# Designing a Minibinder Against a Bacteroidota Phosphodiesterase

The target is a glycerophosphoryl diester phosphodiesterase from Bacteroidota, and the binder is a 65-residue helical minibinder.

Target sequence: MKRNLLAILLLFTGVCSAQQKGRTASAIMQHFLHPDGKYVLVAAHRGDWRNAPENSIHALQLCIQMGVDIMETDVRKTKDGVLVLMHDDRIDRTTSGKGLVKELTWDSLQHVTLRQGHGGPTEEHIPTFEAFMQAVKGKPILINLDKGWDIIPEMYAILKKTGTVEQALFKGNLPLAQLRQQFGNVMDSIHYMPMVHPSDYSADKTGAERPDSLIAGFYDHYRPAGFELVFDKEQSPVITEALPAVARHHTTVWLNSLWPSQCAGHDDEKAMINANANWGWLIKAGANTIQTDRPQELLAYLRASKMHD

Starting design: MEKKYDLNNPKDKDYVEYVYEKLAEIFKKMYENGDLDTEEGQATLEEAEEYSSLAFDILERLVVV

Predicted starting complex, target first:
């Protein structure tokens, strides 16, 4: 009797422990690379910036605690070659300092502090890309890398050094042939997500820059992780033509709910009033991943709708 | 608790001035570039949306004497 009760208790605690530990970066990547049409991933734009400085390790820690799947962040290079997290080309908006990142040294940047999401002062500092990825290593989160589109080999070297290559998602707007010419075999060692914007349909875009050729070129000659699709109107060819073309390949469709021009007006602030009409609309249109400035509220909506754990 | 902007505080003043000066610069670019269907036009529109949101946030939290 006592041995059977102890075995039952051990089995029960083991099952509860396994359920609580089920979340891994590898499992998130599997959802990203192989969407099932039911599970929707949340990408936090610059992290949880409403509660911590944007692009900070603190914003990352809040994302991990919350159960955010992906933190999007921005990578720039200092005058002396150090990779740092910063969205703007200048530090003025988000720090106590002033100046262009490319004209400042890492030593000088160590003296400034980050502003919180509404501009107030903090005691936090700009992360280097290396320090940030050290904090990411082994955590149940992926990182989507923006702004560093011309420094992919430098970012890859840091990802290798920190052991985080499989936790990173690169992106950009160049055709595959240009990426291979510029970055060579590094492209075969990373997860890369191309983008389509409404401007890619404009008359000044030619050849492989046009969406049909861009999409076909990537799927025929590469394994893109998915596509990020930006659309200003419900009738945009990005929705009516590019999205169906991407969806047929069964990789992630990444949509954004940040601002009206990215999502045909189905943005986060409208979703705060009516989630079904906005985040639900994006999901029905085909989103497998949504980038948001409201990660806590989007997660709550998805969980209530049984589209996220 | 909730952030309030006080223009007598030099750090608040610097932030507010930066946001509104940047927004004015963006609107000037939009006025000079009327074609929003281009890559440059869409990038400028995205900047305008972000800085308009920041400027609106400032107005809602501005300390009025």
């Amino acid at each position: 009797m006592k041995r059977n009760l102890l075995a039952i208790l051990l089995l029960f605690t083991g099952v509860c422990s396994a359920q609580q530990k089920g979340r891994t970066a590898s499992a998130i990547m599997q959802h990203f690379l192989h969407p099932d049409g039911k599970y929707v991933l949340v990408a936090a734009h610059r992290g949880d910036w409403r509660n911590a400085p944007e692009n900070s390790i603190h914003a990352l820690q809040l994302c991990i605690q919350m159960g955010v799947d992906i933190m999007e962040t921005d990578v720039r290079k200092t005058k002396d070659g150090v990779l740092v997290l910063m969205h703007d080309d200048r530090i003025d908006r988000t720090t106590s300092g002033k100046g262009l990142v490319k004209e400042l040294t890492w030593d000088s940047l160590q003296h400034v502090t980050l502003r919180q999401g509404h501009g107030g002062p903090t005691e936090e500092h700009i992360p280097t890309f290396e320090a940030f990825m050290q904090a990411v290593k082994g955590k149940p989160i992926l990182i989507n890398l923006d702004k560093g589109w011309d420094i992919i080999p430098e970012m890859y070297a840091i990802l290798k050094k920190t052991g985080t290559v499989e936790q990173a998602l690169f992106k950009g707007n160049l055709p595959l042939a240009q990426l291979r010419q510029q970055f060579g075999n590094v492209m075969d060692s990373i997860h890369y997500m191309p983008m389509v914007h409404p401007s890619d349909y404009s008359a000044d875009k030619t050849g492989a820059e046009r969406p049909d050729s861009l999409i076909a070129g990537f799927y025929d000659h590469y394994r893109p992780a998915g596509f990020e699709l930006v659309f200003d109107k419900e009738q945009s060819p990005v929705i009516t033509e590019a999205l169906p073309a991407v969806a047929r390949h069964h990789t992630t469709v990444w949509l954004n709910s940040l601002w009206p021009s990215q999502c045909a007006g189905h943005d986060d602030e409208k979703a705060m009033i009516n989630a079904n009409a906005n985040w639900g609309w994006l999901i029905k249109a085909g989103a497998n991943t949504i980038q948001t400035d409201r990660p806590q509220e989007l997660l709550a909506y998805l969980r209530a709708s049984k589209m996220h754990d | 608790m909730e952030k309030k902007y006080d223009l007598n505080n030099p750090k608040d003043k610097d932030y507010v001035e930066y946001v509104y000066e940047k927004l004015a610069e963006i609107f000037k670019k939009m006025y000079e570039n009327g074609d929003l269907d281009t890559e440059e036009g869409q990038a400028t529109l995205e900047e305008a949306e972000e800085y308009s949101s920041l400027a609106f946030d400032i107005l809602e939290r501005l300390v009025v004497v």

Every structure here is a computer model, and every outcome is a computed estimate of binding; nothing has been measured.

## The site and the starting design

The target presents a mixed surface. Arg46, Arg93 and Lys147 supply positive charge, while Asp88, Asp92 and Asp232 supply negative charge. Trp49 and Trp259 offer aromatic faces, and the stretch from Gly117 to Pro121 is a loop with little side chain to hold. Ser199 and Ser261 add small polar groups.

The binder meets this surface with an N-terminal loop, helix 1, a connecting loop and a long helix 2. In the starting model, its Lys3, Tyr5 and Tyr15 gather around the target's His118, while Glu50 pairs with the target's Arg46 and Arg93.

## The N-terminal loop and helix 1

What does Lys3→Gln do in the N-terminal loop of the starting design?

Result: the mutation is predicted to improve binding, so Gln3 is carried forward. Lys3 rests against the target's His118. Gln3 keeps that contact and adds a hydrogen bond to Gln116. With only one residue changed, the gain belongs to this swap, and a likely reason is that glutamine's neutral, polar end suits Gln116 better than a charged amine.

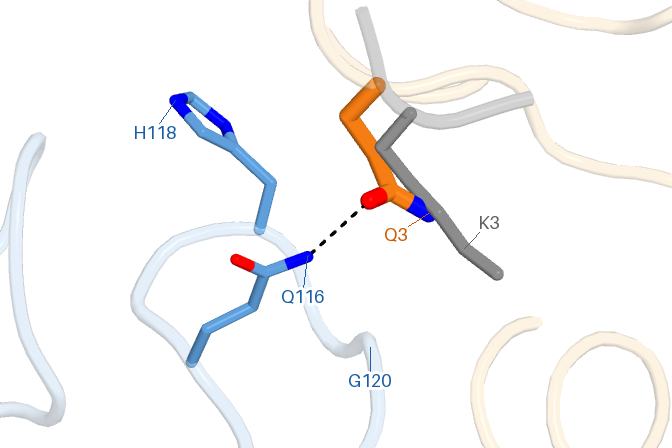
Close-up of Lys3→Gln near target residues Gln116, His118 and Gly120, with the old side chain in gray, the new one in orange and the target's residues in blue. These views use one predicted model apiece and draw its polar contacts as dashes; some don't hold up in repeat predictions, and the text doesn't count them.

How does the current lead respond to Gln3→Lys + Tyr15→Phe + Tyr31→Glu, the first in the N-terminal loop and the other two on helix 1?

Result: this variant is less likely to bind, by the model, and the current lead stays. Gln3 holds Gln116 and His118, Tyr15 packs against Arg115, His118 and Gly119, and Tyr31 has no steady contact. The new model is too uncertain for its contacts to be read. Restoring Lys3 removes the group that bonds to Gln116, which may contribute, but the three effects can't be separated.

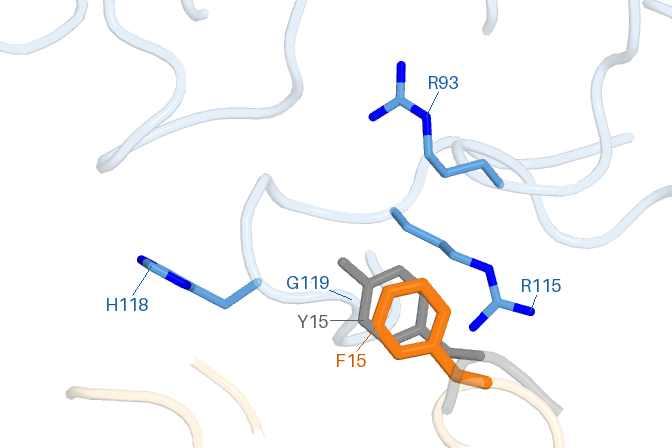
Close-up of Tyr15→Phe near target residues Arg93, Arg115, His118 and Gly119.

## Along helix 2

What follows from Glu39→Pro + Asp57→Ala, one near the start of helix 2 and the other towards its far end?

Result: the prediction is essentially unchanged, and the current lead stays. Glu39 gives up a hydrogen bond to Asn173 and a salt bridge to Lys205, and Pro39 only grazes Ser199. Asp57 gives up its hydrogen bond to His118, though Ala57 still rests against that residue. The binder also shifts, giving the side chain of Tyr15 a hydrogen bond to the backbone of Arg93. New contacts like this one may offset the lost polar ones.

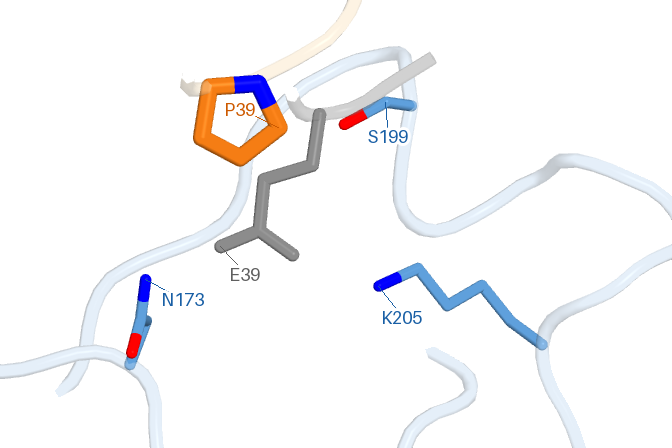
Close-up of Glu39→Pro near target residues Asn173, Ser199 and Lys205.

What happens with Gln3→Tyr + Lys11→Glu + Glu49→His, in the N-terminal loop, helix 1 and helix 2 respectively?

Result: the modelled interface improves, and all three mutations are carried forward. Tyr3 exchanges Gln116 and His118 for Gly120 and Pro121. Lys11 leaves Pro121, and Glu11 finds no steady partner. Glu49 loses its hydrogen bonds to Ser261, while His49 keeps packing on Trp259. The binder shifts again, so credit can't be assigned, but one plausible benefit is the broad aromatic ring of Tyr3 covering a glycine and a proline that offer little else to grip.

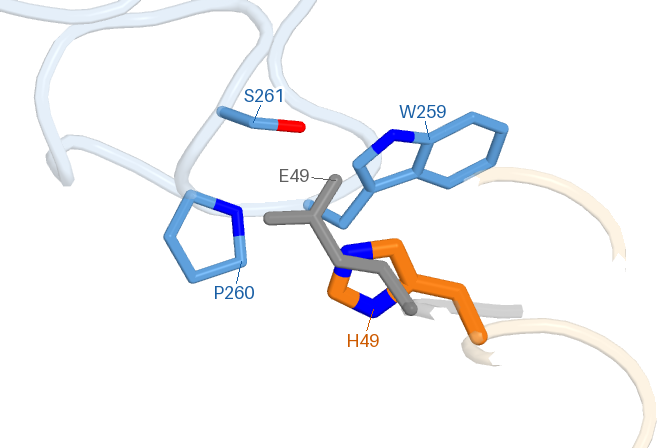
Close-up of Glu49→His near target residues Trp259, Pro260 and Ser261.

Does the current lead gain or lose from Leu45→Asn + Glu50→Asp, both in the middle of helix 2?

Result: the pair comes out ahead in the prediction, and both mutations are carried forward. Leu45 scarcely meets Ser261, whereas Asn45 forms a hydrogen bond with it. Asp50 keeps the salt bridges to Arg46 and Arg93 that Glu50 makes, although it now lies near the like-charged Asp88 instead of the target's Glu54. Nearby, Glu46 gains packing on His87. A polar side chain facing a serine is a reasonable part of the explanation, but the two mutations are not tested apart.

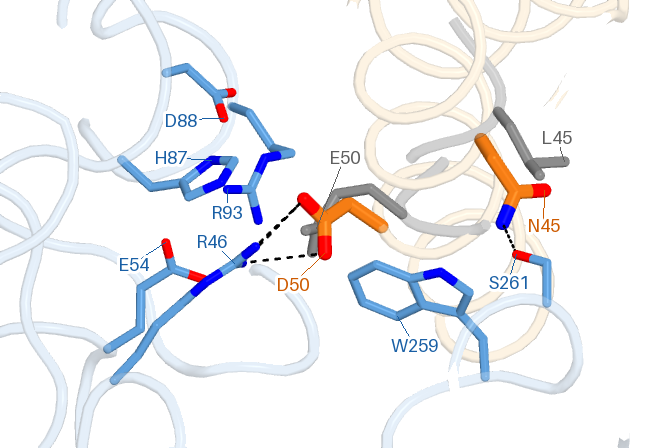
Close-up of Glu50→Asp and Leu45→Asn near target residues Arg46, Glu54, His87, Asp88, Arg93, Trp259 and Ser261.

## The connecting loop and the start of helix 2

How does the lead fare with Asp37→Asn + Glu39→Pro + Ser53→Tyr, the first in the connecting loop and the others on helix 2?

Result: this variant is predicted to bind better, and its three mutations join the lead. Asp37 sits close to the target's Asp232, two negative charges side by side. Asn37 instead hydrogen-bonds to Asp232 and keeps the backbone bonds to Ser199. Pro39 packs on Asn173 and His197, and Tyr53 reaches Trp49, where Ser53 has no steady contact. Asn45 loses its bond to Ser261. Relief of the charge clash at position 37 probably helps, though the contributions remain mixed.

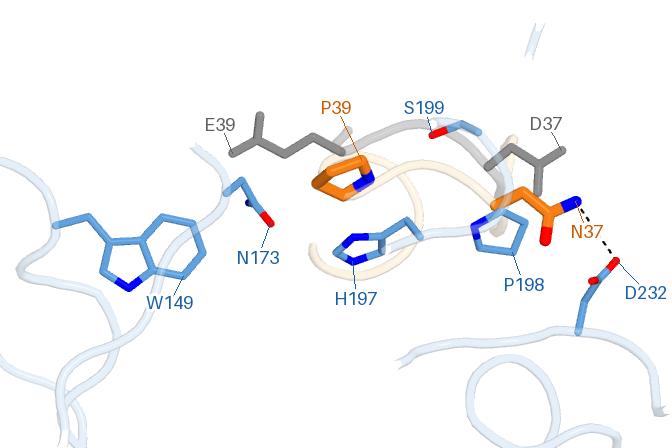
Close-up of Asp37→Asn and Glu39→Pro near target residues Trp149, Asn173, His197, Pro198, Ser199 and Asp232.

What is the effect of Asn37→Ala + Leu54→Asp, in the connecting loop and the second half of helix 2?

Result: the pair is predicted to impair binding severely, and the current lead stays. Asn37 bonds to Asp232 and packs on Pro198, while Leu54 packs on Arg93. The model offers no trustworthy placement for the variant, so its new contacts are unknown. Alanine has no polar side-chain group to offer Asp232, which may be part of the loss.

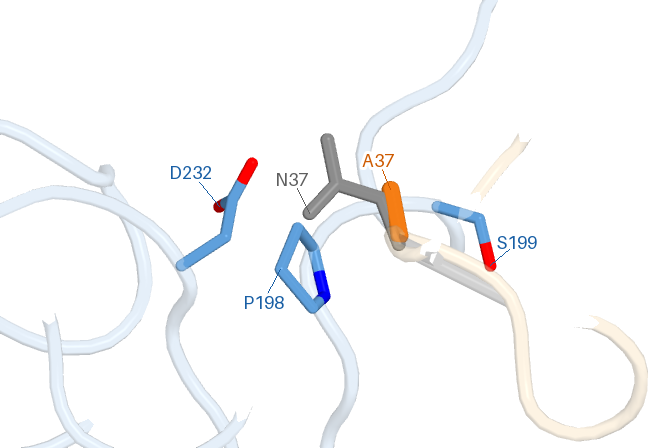
Close-up of Asn37→Ala near target residues Pro198, Ser199 and Asp232.

And Tyr15→Ile + Asn37→Tyr + Tyr51→Phe, spread over helix 1, the connecting loop and helix 2?

Result: the modelled interface deteriorates sharply, and the lead is unchanged. In the lead, the side chain of Tyr15 hydrogen-bonds to the backbone of Arg93 and packs on Arg93, Arg115 and Gly119. Asn37 holds Asp232, and Tyr51 lies against Arg93. Again the binder can't be placed reliably. Isoleucine has no hydroxyl with which to replace Tyr15's hydrogen bond, a likely cost, but not one this variant isolates.

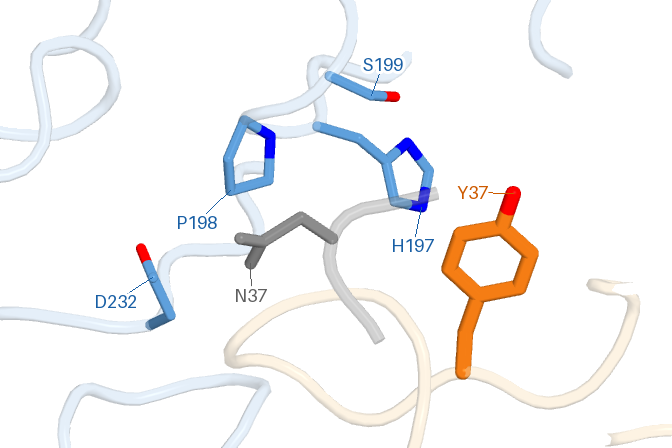
Close-up of Asn37→Tyr, with the variant laid onto the earlier design's pose, near target residues His197, Pro198, Ser199 and Asp232.

## Tyr5 and the glycine-rich loop

What does Tyr5→Arg alone do in the N-terminal loop?

Result: the variant comes out behind in the prediction, and Tyr5 stays. Arg5 keeps the side-chain hydrogen bond to the backbone of His118 but loses the packing on Gly119. Tyr3 picks up His118, while Pro39 loses Asn173. Since this is a single mutation, the drop can be traced to position 5. The likely reason is that arginine lacks the aromatic ring tyrosine lays on the glycine.

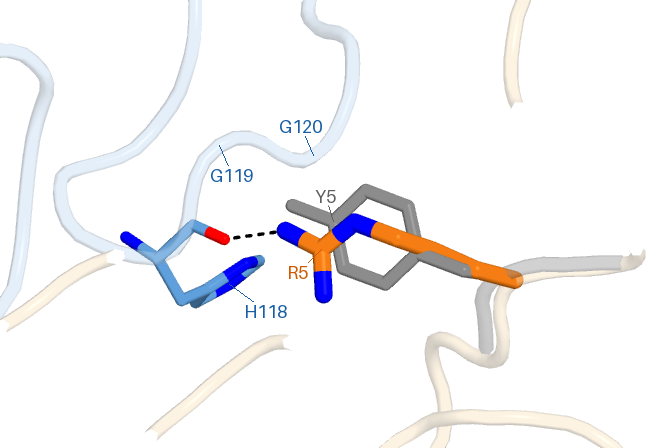
Close-up of Tyr5→Arg near target residues His118, Gly119 and Gly120.

## Around Arg93 and His118

How does the second half of helix 2 take Tyr51→Met + Leu54→Tyr + Arg61→Gln?

Result: binding is predicted to be far worse, and the lead stays. Met51 still packs on Arg93, and Tyr54 touches more of the target than Leu54 does, adding Gly117, His118 and Gly119 to Arg93. Gln61 loses Arg61's contact with His118, and Pro39 loses Asn173. The contacts do not explain so large a drop.

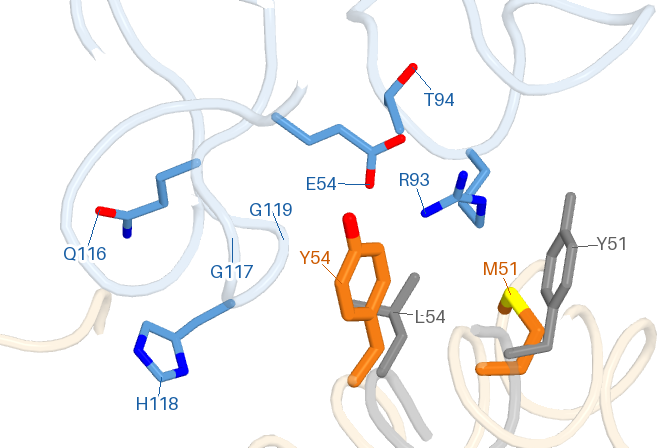
Close-up of Leu54→Tyr and Tyr51→Met near target residues Glu54, Arg93, Thr94, Gln116, Gly117, His118 and Gly119.

What about Tyr3→Pro + Tyr18→Trp + Arg61→Tyr, in the N-terminal loop, helix 1 and helix 2?

Result: this variant is less likely to bind, by the model, and nothing is carried forward. Pro3 loses Gly120 and Pro121, and Tyr61 loses His118. Trp18 keeps Asp92 and adds Arg93, yet Tyr5 and Tyr15 both lose their packing on Gly119. Proline's smaller, non-aromatic side chain may leave the glycine-rich loop poorly covered, but three mutations share the result.

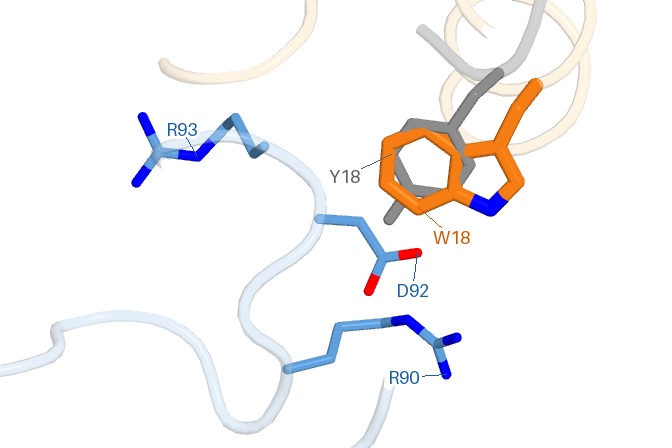
Close-up of Tyr18→Trp near target residues Arg90, Asp92 and Arg93.

Can the lead absorb Tyr3→Glu + Asn45→Lys + Leu54→Val, one in the N-terminal loop and two on helix 2?

Result: the combination is predicted to weaken binding, and the lead stays. Glu3 has no steady contact in place of Gly120 and Pro121. Lys45 packs on Trp259, but Val54 makes only light contact around Arg93 and His118. Tyr5 and Arg61 lose contacts as well. Valine's smaller side chain may fill this area less well, though its share of the loss is unknown.

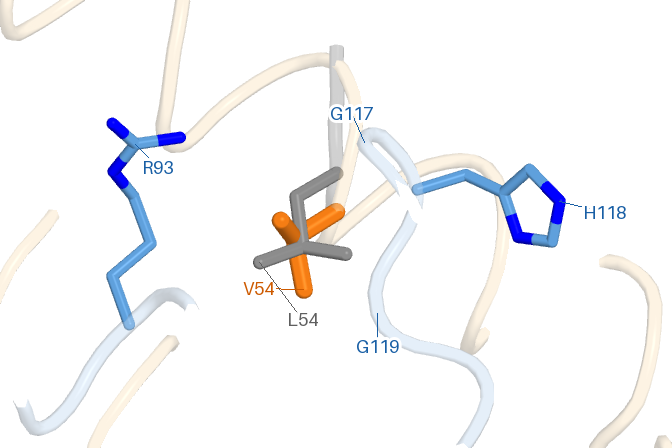
Close-up of Leu54→Val near target residues Arg93, Gly117, His118 and Gly119.

## The charged center of helix 2

What becomes of the lead with Leu36→Pro + Glu46→Leu + His49→Leu, the first in the connecting loop and the others on helix 2?

Result: the prediction falls steeply, and the lead stays. Pro36 still packs on Ser261, and Leu49 still packs on Trp259. The striking change is at position 46, where Glu46 makes salt bridges to Arg46 and Lys147 and hydrogen bonds to His45 and His87. Leu46 barely meets Trp259. An uncharged side chain can't replace those salt bridges, which probably accounts for much of the damage.

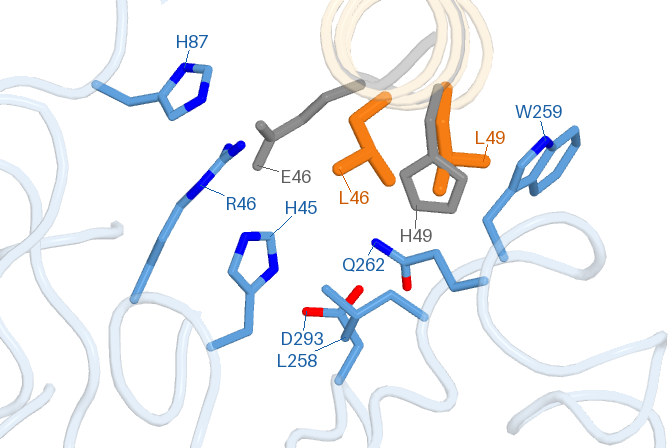
Close-up of Glu46→Leu and His49→Leu near target residues His45, Arg46, His87, Leu258, Trp259, Gln262 and Asp293.

How does the lead respond to Tyr18→Lys + Pro39→Leu + Asp50→Leu, on helix 1, at the start of helix 2 and at its middle?

Result: the variant is predicted to bind much worse, and the lead is kept. Tyr18 packs on Asp92, Pro39 on Asn173 and His197, and Asp50 forms salt bridges to Arg46 and Arg93. No reliable placement emerges for the variant. Leucine can't form Asp50's salt bridges, a probable contributor among three.

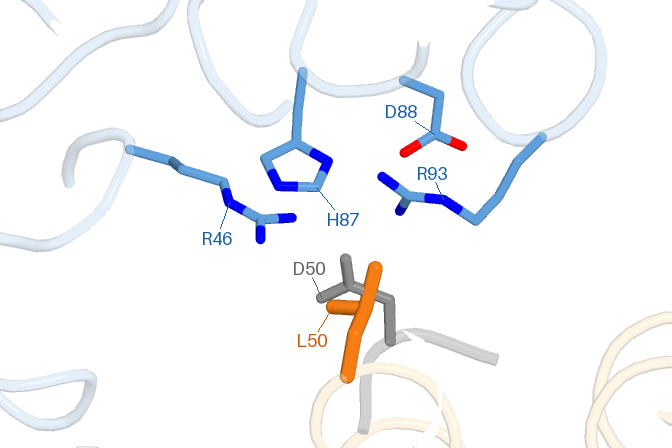
Close-up of Asp50→Leu near target residues Arg46, His87, Asp88 and Arg93.

## The final design

The overall best is the lead formed by Asp37→Asn + Glu39→Pro + Ser53→Tyr on top of the earlier gains. It is predicted to bind far better than the starting design, and the model places it with confidence.

Final design: MEYKYDLNNPEDKDYVEYVYEKLAEIFKKMYENGDLNTPEGQATNEEAHDYSYLAFDILERLVVV

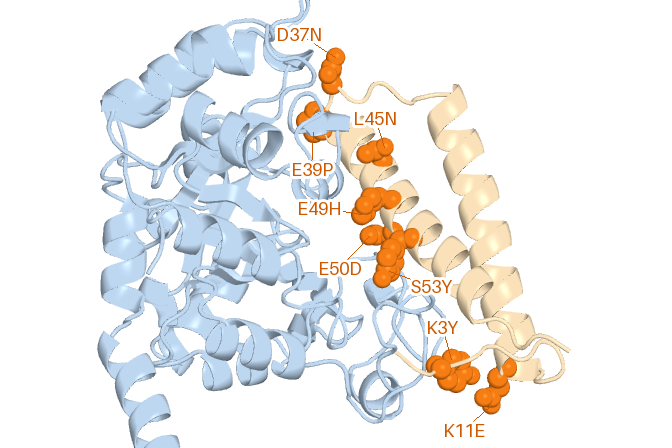
The whole final complex, with the target in pale blue, the binder in pale orange and the side chains that differ from the start as orange spheres.

## What this target wants from a binder

The predictions favor acidic side chains at the center of helix 2. Glu46 and Asp50 answer the target's Arg46, Arg93 and Lys147, and leucine at either position appears only in variants that fall far behind. At position 37, which faces Asp232, they favor a neutral, polar asparagine; aspartate brings like charges together, and alanine and tyrosine both appear in steep losses.

Around the glycine-rich loop, they favor tyrosine at positions 3, 5 and 15. The evidence is cleanest at position 5, where arginine alone does worse. At position 3, glutamine beats lysine on its own, while tyrosine arrives in a winning group. Tyr15 is less certain, since phenylalanine and isoleucine were tried only alongside other mutations.

Pro39 and Tyr53 belong to the final gain without separate proof, and Pro39 made little difference in an earlier pairing. Tyr51 and Leu54 are best left alone: every variant that changes them is predicted to do worse, though never through one mutation by itself. The main things to avoid are uncharged side chains opposite the arginines, negative charge beside Asp232, and judging a mutation by how many neighbors it touches.